A tryptophan on a loop near the N-terminus marks this site on a DUF1801 domain-containing protein from Cutibacterium avidum. The binder is a nanobody, numbered sequentially along its chain, as is the target. All structures and binding outcomes here are computational predictions, not experimental measurements.

Target sequence: MSDLLNETLRTHPNLVLVWKWNMPMLTDHGSFIASWSASAKHLALAFEAATLDAFTERIIDEGYTRSKKMWQVRWDQPVPWPLIDDMLGHAIEAKKDCTTFWAR

Starting nanobody: EVKLVESGGGLVQPGGSLRLSCAASGSDDPWFVMGWYRQTPGKQRDLVADIAYGGYTDYGDSVKGRFTISRDNTKNTVYLQMNSLKPEDTAVYYCYGVTDYLQSYWGQGTQVTVSS

Co-folded model of the target and the binder:
Amino acid sequence: MSDLLNETLRTHPNLVLVWKWNMPMLTDHGSFIASWSASAKHLALAFEAATLDAFTERIIDEGYTRSKKMWQVRWDQPVPWPLIDDMLGHAIEAKKDCTTFWAR
Amino acid sequence: EVKLVESGGGLVQPGGSLRLSCAASGSDDPWFVMGWYRQTPGKQRDLVADIAYGGYTDYGDSVKGRFTISRDNTKNTVYLQMNSLKPEDTAVYYCYGVTDYLQSYWGQGTQVTVSS
């Protein structure tokens, strides 16, 4: 978990980690971008619905699982950093002028 | 057809109290976070308070100690108890909610005016 957060912050240094509602969240200019969570079987990557929906086809085509609410990477799969970086970039651009924590 | 409907706004004298309510309907997903922003003309919306499903709360600095947020998960309703109201609290108050799918929704707003 922390290694994934450290790599994300290394490659996207303008993101700021905050704790809200007892959860770690990556933000840009005070607006939500993404969050990581982990279970025994997988890493779950949470993005706002618009970002997740925009990348659903690619997530599936690259061999990963999307549940109704999250994108999942099993611990026996490689971490797909090019896909993660593209999704982060998409969310950052989409929310560049957003002044609320959640999208309007 | 998700809807968030605010009620309880109005005119009150300084030092008075109001209780805002917001009822959410039309979502198949649980509500992760519900809360309130407020906006004065010509300014950005500011966080007033929000509350997550697990009971974790957040408050804007200017309302801490005076406002209390609570929620009733069986009714999908969030409440904002506003005490010791000041003229600076005058604004349009917008209810918002975020589902477990991380989709945000916003109400149409209710006016609160604090004036003698």
């Amino acid at each position: 978990m922390s290694d994934l957060l450290n790599e994300t912050l290394r490659t996207h240094p303008n993101l700021v980690l905050v704790w809200k509602w007892n959860m770690p969240m990556l933000t840009d200019h005070g607006s939500f971008i993404a969050s990581w969570s982990a279970s025994a079987k997988h890493l779950a990557l949470a993005f706002e619905a618009a970002t997740l929906d925009a990348f659903t086809e690619r997530i599936i085509d690259e061999g990963y699982t999307r549940s109704k609410k999250m994108w999942q990477v099993r611990w026996d799969q490689p971490v797909p950093w090019p896909l993660i970086d593209d999704m982060l970039g998409h969310a950052i651009e989409a929310k560049k002028d957003c002044t609320t924590f959640w999208a309007r | 057809e998700v809807k968030l409907v605010e009620s309880g706004g109005g005119l009150v004298q300084p030092g008075g109290s109001l209780r805002l309510s917001c009822a959410a309907s039309g979502s198949d997903d649980p509500w992760f976070v519900m809360g309130w922003y407020r906006q004065t003309p010509g300014k950005q919306r500011d966080l007033v308070a929000d509350i997550a499903y697990g009971g974790y709360t957040d408050y804007g600095d200017s309302v801490k100690g005076r406002f209390t947020i609570s929620r009733d998960n069986t009714k999908n309703t969030v409440y904002l108890q506003m005490n010791s109201l000041k003229p600076e609290d005058t604004a349009v108050y917008y209810c918002y909610g975020v589902t477990d799918y991380l989709q945000s929704y916003w109400g149409q707003g209710t006016q609160v005016t604090v004036s003698s």

That tryptophan is the target's W21, which meets the binder's CDR1 and CDR2. CDR3 lies against a second target tryptophan, W102, and reaches toward the target's D53, R66, K68 and K69. Each mutant is built from the parent, meaning the best design so far, and substitutions always refer to the binder.

## Mutant 1: Y101F/S104G

The Y101F/S104G mutant's affinity probably sinks below the parent's. In the parent's CDR3, Y101 hydrogen-bonds to the target's D53 and R66, and S104 to the backbone of the target's A103. Both substitutions remove a hydroxyl, a plausible cost, but the mutant's modelled pose is too uncertain to confirm this.

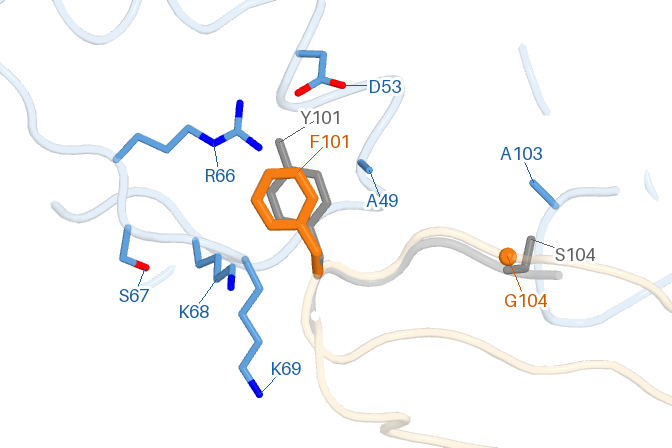
Y101F/S104G near the target's D53, R66 and A103, with old side chains gray, new ones orange and target residues blue. These views use one predicted model apiece and draw its polar contacts as dashes; some don't hold up in repeat predictions, and the text doesn't count them.

## Mutant 2: F32R/Y101W

Against the parent, F32R/Y101W is predicted to make a poorer binder. The binder's F32, in CDR1, rests against the target's W21, M23, M25 and W102, greasy surroundings for an arginine. Tryptophan at 101 adds bulk and loses the hydroxyl. No dependable pose emerges, and either change could be responsible.

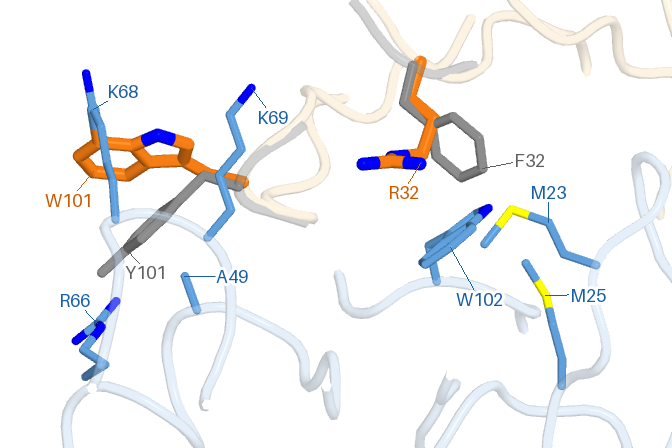
F32R/Y101W with the target's M23, M25, R66 and W102.

## Mutant 3: D29E/F32L/D58I/V98L

With the parent as the baseline, D29E/F32L/D58I/V98L sharply lowers predicted affinity. The binder's D29 pairs with the target's K68, and D58 with its K20, while the binder's F32 and V98 touch the target's W102. The mutant lengthens one acid, removes another and reshapes the hydrophobic side chains. Its placement is unreliable, so the causes stay entangled.

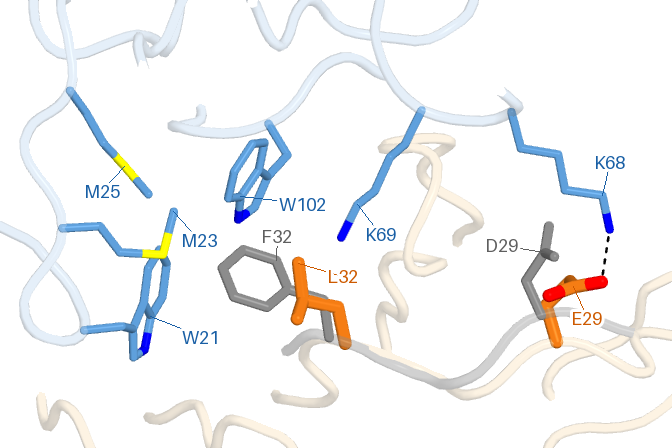
F32L and D29E with the target's W21, M23, K68 and W102.

## Mutant 4: F32N/D100G/Y101F/S104L

The affinity of F32N/D100G/Y101F/S104L probably falls far below the parent's. The binder gives up its aromatic ring at 32, the acid that pairs with the target's K69, and the hydroxyls at 101 and 104. Any of these losses could matter, and the model settles on no clear pose.

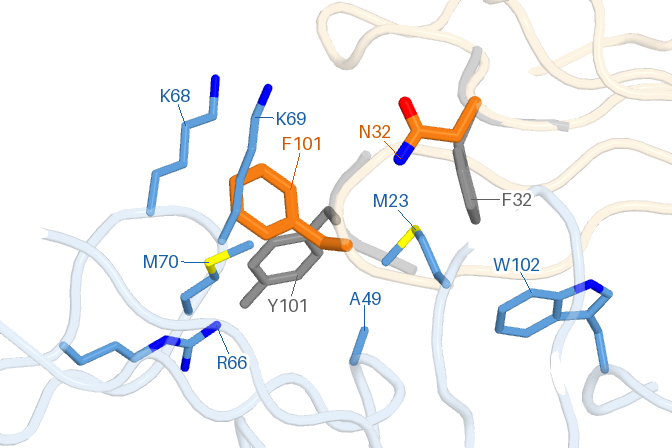
Y101F and F32N laid onto the parent's pose, near the target's M23, R66 and W102.

## Mutant 5: D29G/Y96I

D29G/Y96I is predicted to bind better than the parent. G29 gives up the salt bridge to the target's K68, while I96, in CDR3, keeps tyrosine's contact with the target's W102. Elsewhere, the binder's D50 gains a salt bridge to the target's K20, though the binder's Y37 and Y101 each lose a hydrogen bond. A smaller residue at 96 may let the surfaces settle differently, but its effect is not isolated. This mutant becomes the parent.

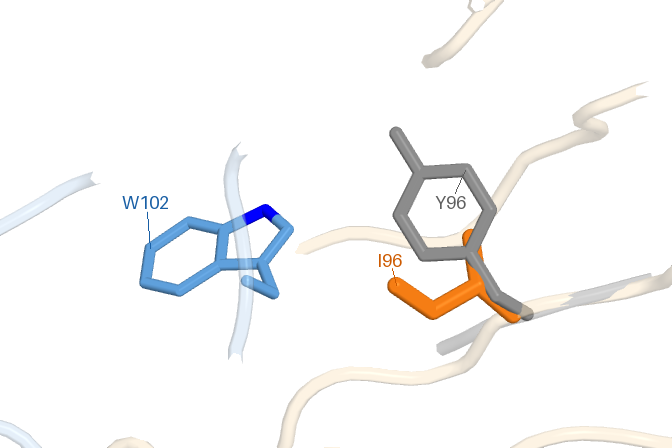
Y96I beside the target's W102.

## Mutant 6: Y101R/S104P

Relative to the parent, Y101R/S104P raises predicted affinity. Y101 leans on the target's K68 and K69; R101 instead forms a salt bridge with the target's D53 and a backbone hydrogen bond with its A49, despite the like charge of R66 nearby. P104 trades serine's hydrogen bond for contact with the target's W102 and A103, and the binder's D100 now pairs with K68. Charge pairing and a stiffer loop could both help. Both substitutions are carried forward.

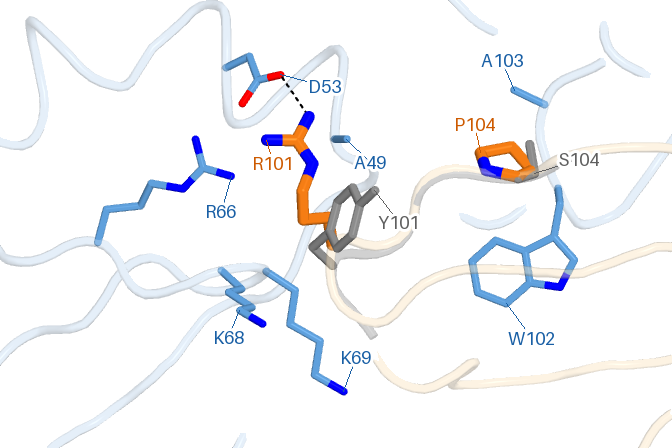
Y101R/S104P with the target's A49, D53, R66, W102 and A103.

## Mutant 7: Y56I/Q103A

The Y56I/Q103A mutant's affinity probably stays level with the parent's. In CDR2, I56 touches the target's W21 and N22 as tyrosine does. The binder's shortened residue 103 only grazes the target's A49, and the binder's R101 exchanges the backbone bond for contact with the target's K68. Neither original side chain seems essential, and the parent stays.

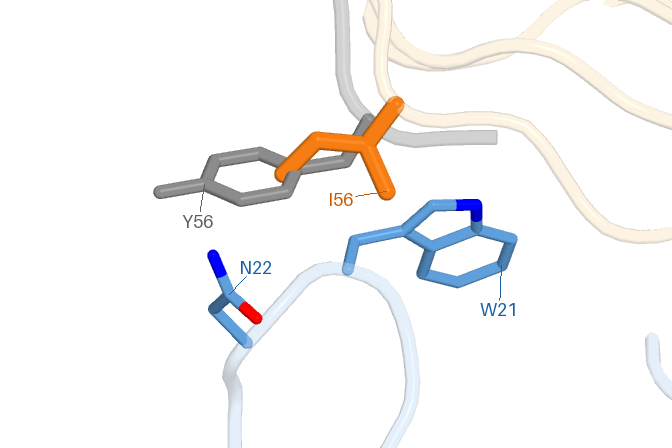
Y56I beside the target's W21 and N22.

## Mutant 8: I96A/R101L

I96A/R101L is predicted to bind less well than the parent. Alanine at 96 no longer holds contact with the target's W102. L101 touches the target's K68 but cannot pair with its D53. Lost packing and lost charge pairing are both reasonable explanations.

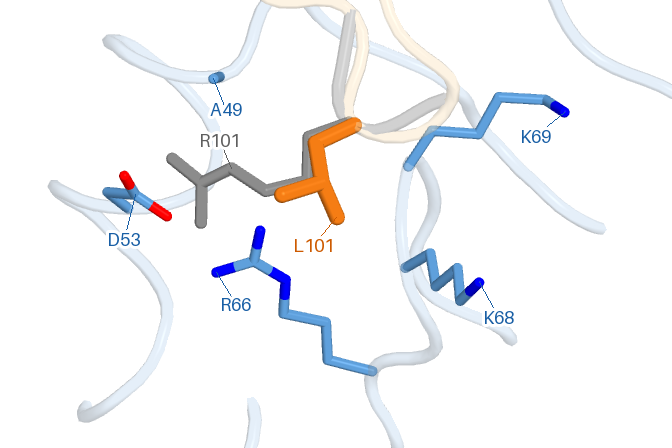
R101L with the target's D53, R66 and K68.

## Mutant 9: I96Y/D100E

With the parent as the baseline, I96Y/D100E lowers predicted affinity. Y96 still touches the target's W102, and E100 keeps the salt bridge to its K68 but packs less closely. The binder's D50 loses its pairing with the target's K20, which is also absent in the starting design with its Y96. This hints that isoleucine fits better, although D100E may contribute.

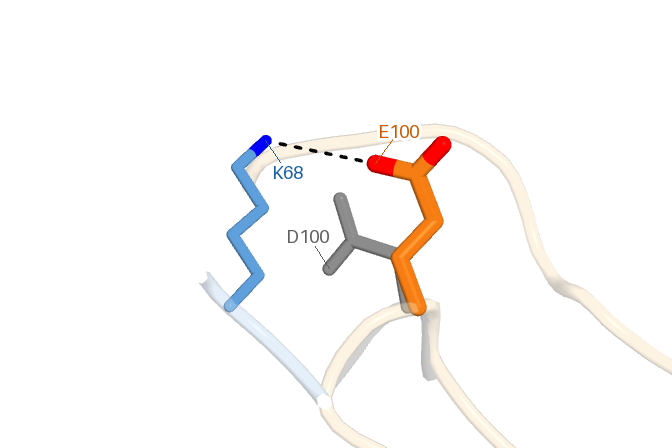
D100E beside the target's K68.

## Mutant 10: D50G/V98A

The affinity of D50G/V98A probably drops far below the parent's. The binder's D50, in CDR2, pairs with the target's K20 and hydrogen-bonds to its W21, while V98 touches its W102. Trimming both may leave gaps at both tryptophans, though no trustworthy pose is available to show it.

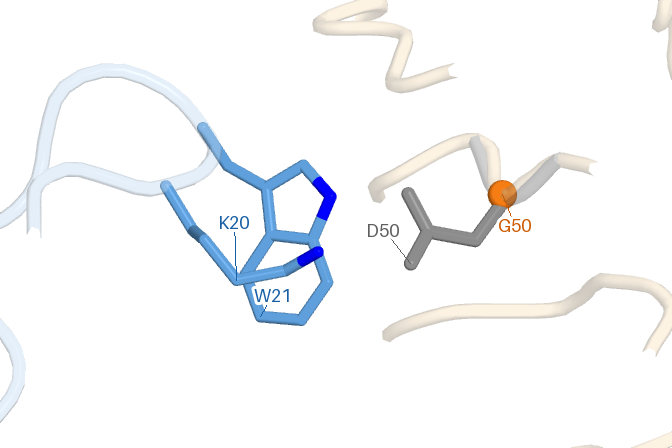
D50G laid onto the parent's pose, beside the target's K20 and W21.

## Mutant 11: V98I/L102Y

Against the parent, V98I/L102Y is predicted to make a weaker binder. I98 keeps its contact with the target's W102. The binder's Y102, like leucine, sits against the target's F32, F47, K69 and W102, gaining A46 and losing E48, while the binder's R101 loses a backbone bond. The contacts explain little; a hydroxyl in this largely nonpolar pocket, or crowding at 98, may be the cost.

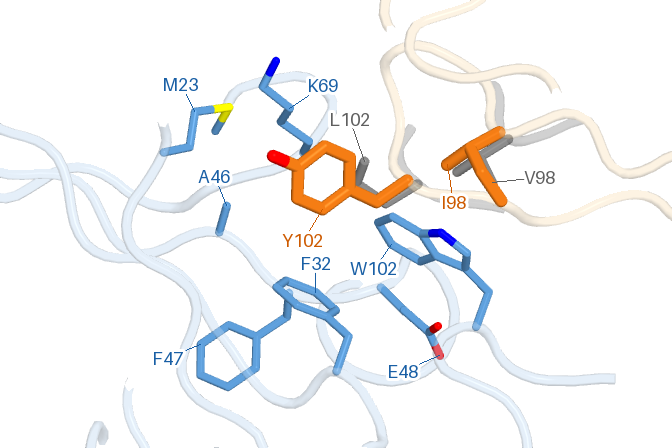
V98I/L102Y with the target's F32, A46, F47 and W102.

## Mutant 12: F32L/Y56F/L102K/P104V

F32L/Y56F/L102K/P104V greatly lowers predicted affinity relative to the parent. It puts a charge where the binder's L102 meets the target's F32 and F47, removes the ring at binder position 32, and drops a hydroxyl and the proline. Burying lysine is usually costly, but with the pose unresolved it cannot be singled out.

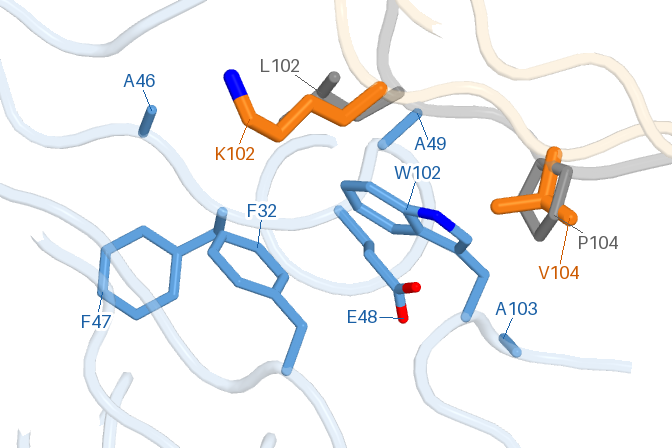
L102K and P104V with the target's F32, F47, W102 and A103.

## Mutant 13: D50R/Y56F

The D50R/Y56F mutant's affinity probably sinks well below the parent's. Both positions face the target's W21. Since isoleucine is tolerated at 56, suspicion falls on D50R, which replaces the acid beside the target's K20 with a bulky positive charge. The model offers no firm pose to check this against.

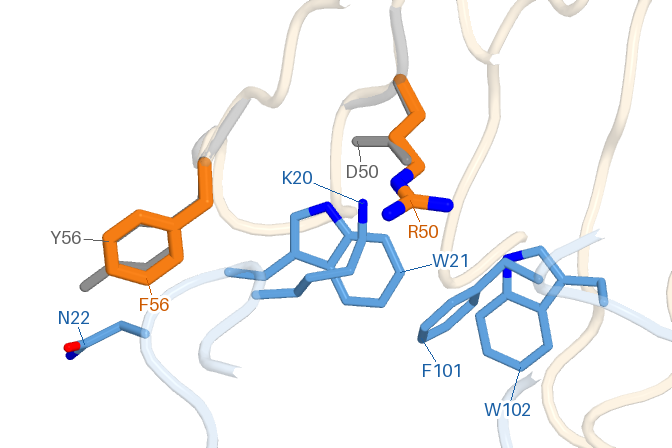
D50R/Y56F laid onto the parent's pose, near the target's K20, W21 and N22.

## Mutant 14: F32L/P104Y

F32L/P104Y is predicted to bind far less well than the parent, and its placement is uncertain. The binder's F32 spans both target tryptophans, which leucine may not manage, while tyrosine may crowd the spot where P104 meets the target's W102 and A103. Every replacement at 32 has fared poorly, though always alongside other substitutions.

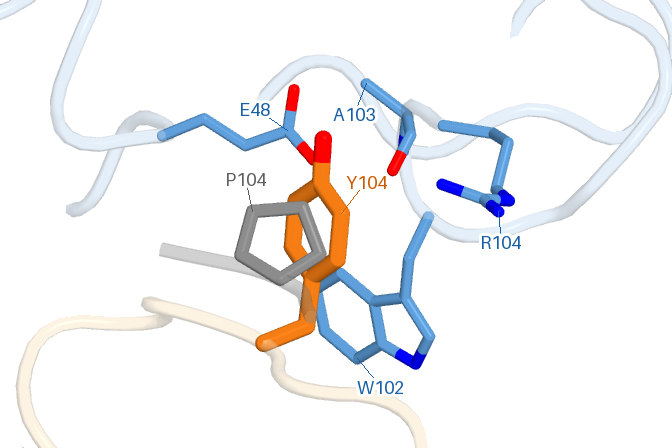
P104Y with the target's W102, A103 and R104.

## Mutant 15: A52D/R101L

With the parent as the baseline, A52D/R101L steeply lowers predicted affinity. The binder's A52 lies against the target's W21, and its R101 pairs with the target's D53. R101L comes with a smaller loss in mutant 8, so pressing an acid against the tryptophan ring may add harm. No reliable pose supports a closer reading.

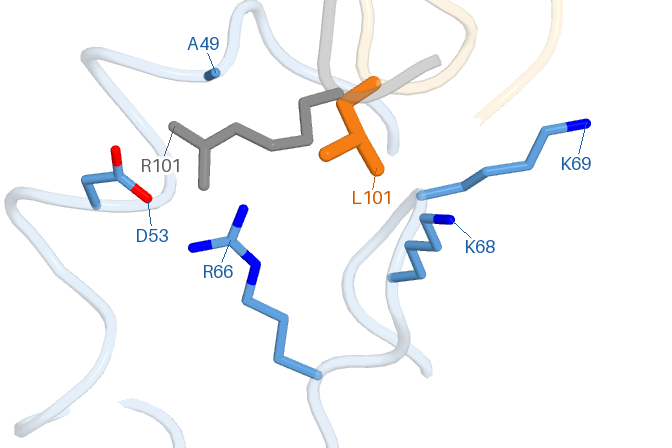
R101L near the target's A49, D53 and K68.

## Mutant 16: D58Y/R101Y

The affinity of D58Y/R101Y probably falls far below the parent's. Y58 touches the target's K20 and W21 and hydrogen-bonds to the latter's backbone, while Y101 rests on the target's K68 and K69. However, the salt bridges from binder positions 58, 100 and 101 all disappear. The new aromatic contacts apparently cannot replace them.

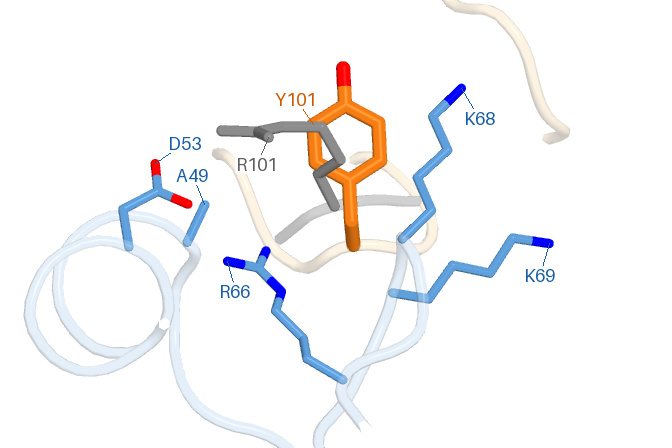
R101Y with the target's D53, K68 and K69.

## Mutant 17: D58N/D100E

Against the parent, D58N/D100E is predicted to make a poorer binder. Neutral N58 only brushes the target's K20 and W21, and the binder's D50 also loses its bridge to K20. E100 still pairs with the target's K68, less snugly. The unpaired K20 is a likely cost, but D100E also appears in mutant 9, another predicted loss.

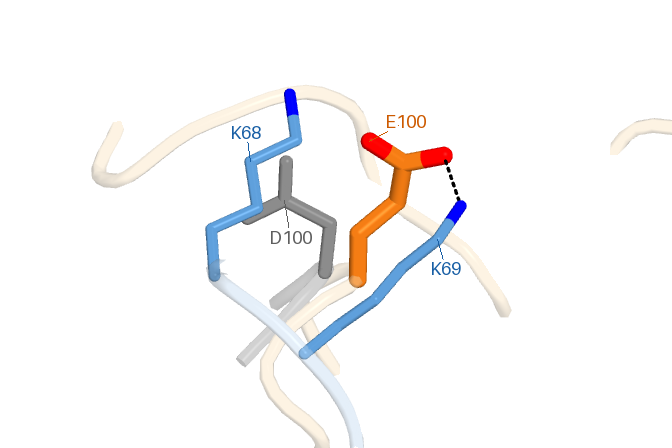
D100E near the target's K68 and K69.

## Mutant 18: D50N/Y56I

Relative to the parent, D50N/Y56I lowers predicted affinity. N50 still touches the target's W21 but loses both the hydrogen bond to it and the salt bridge to K20. I56 keeps W21 and lets go of the target's N22. Because Y56I is tolerated in mutant 7, the missing charge at 50 is the likelier cause.

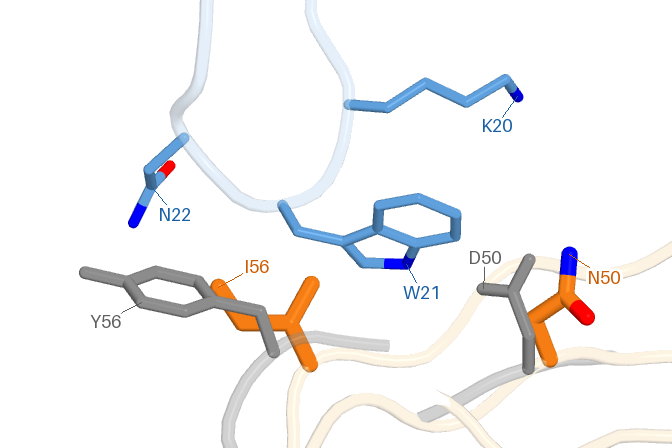
D50N/Y56I with the target's K20, W21 and N22.

## Mutant 19: G29D/Y56I/L102F/Q103A

The affinity of G29D/Y56I/L102F/Q103A probably rises above the parent's. D29 restores a salt bridge to the target's K68. The binder's F102 keeps leucine's contacts and extends to the target's M25 and A46, without tyrosine's hydroxyl. Positions 56 and 103 hold only W21 and, faintly, A49 on the target, and the binder's D50 loses its hydrogen bond to W21. As Y56I/Q103A is about neutral by itself, the gain plausibly comes from G29D, L102F or both. All four are kept.

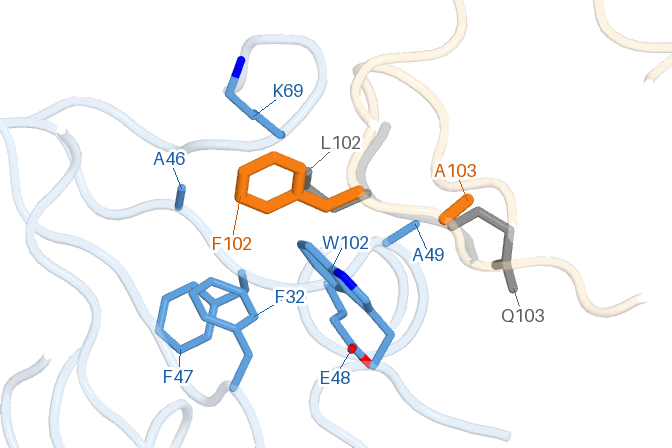
L102F and Q103A with the target's F32, A46, F47, A49 and W102.

## What the target asks of a binder

Mutant 19 is the best design overall, differing from the start by Y56I/Y96I/Y101R/L102F/Q103A/S104P. It is predicted to bind far better than the starting nanobody, with moderate confidence in the modelled interface.

Final nanobody: EVKLVESGGGLVQPGGSLRLSCAASGSDDPWFVMGWYRQTPGKQRDLVADIAYGGITDYGDSVKGRFTISRDNTKNTVYLQMNSLKPEDTAVYYCIGVTDRFAPYWGQGTQVTVSS

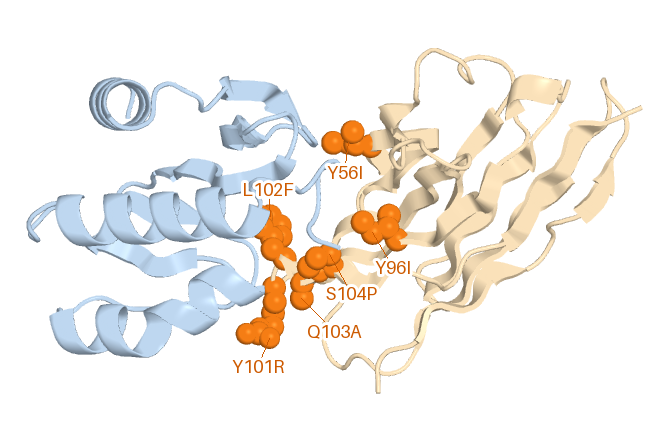
The final complex, with the target pale blue, the binder pale orange and side chains that differ from the start as orange spheres.

The predictions favor nonpolar cover for both target tryptophans. The binder's F32 spans the two; V33, a small A52 and I56 or Y56 flank W21; and I96, V98 and P104 lie against W102. At binder position 102 they favor leucine or phenylalanine, filling the pocket around the target's F32 and F47 while the backbone bonds to its A49.

Around this core they favor matched charges: aspartates at binder positions 50 and 58 for the target's K20, aspartate at 100 and perhaps 29 for its K68, and arginine at 101 for its D53. They disfavor removing the acids at 50 and 58, lengthening the one at 100, replacing the binder's F32, shrinking 96 or 98 to alanine, and putting charged or polar groups at 52 or 102. Because every mutant combines substitutions, each of these preferences remains an inference.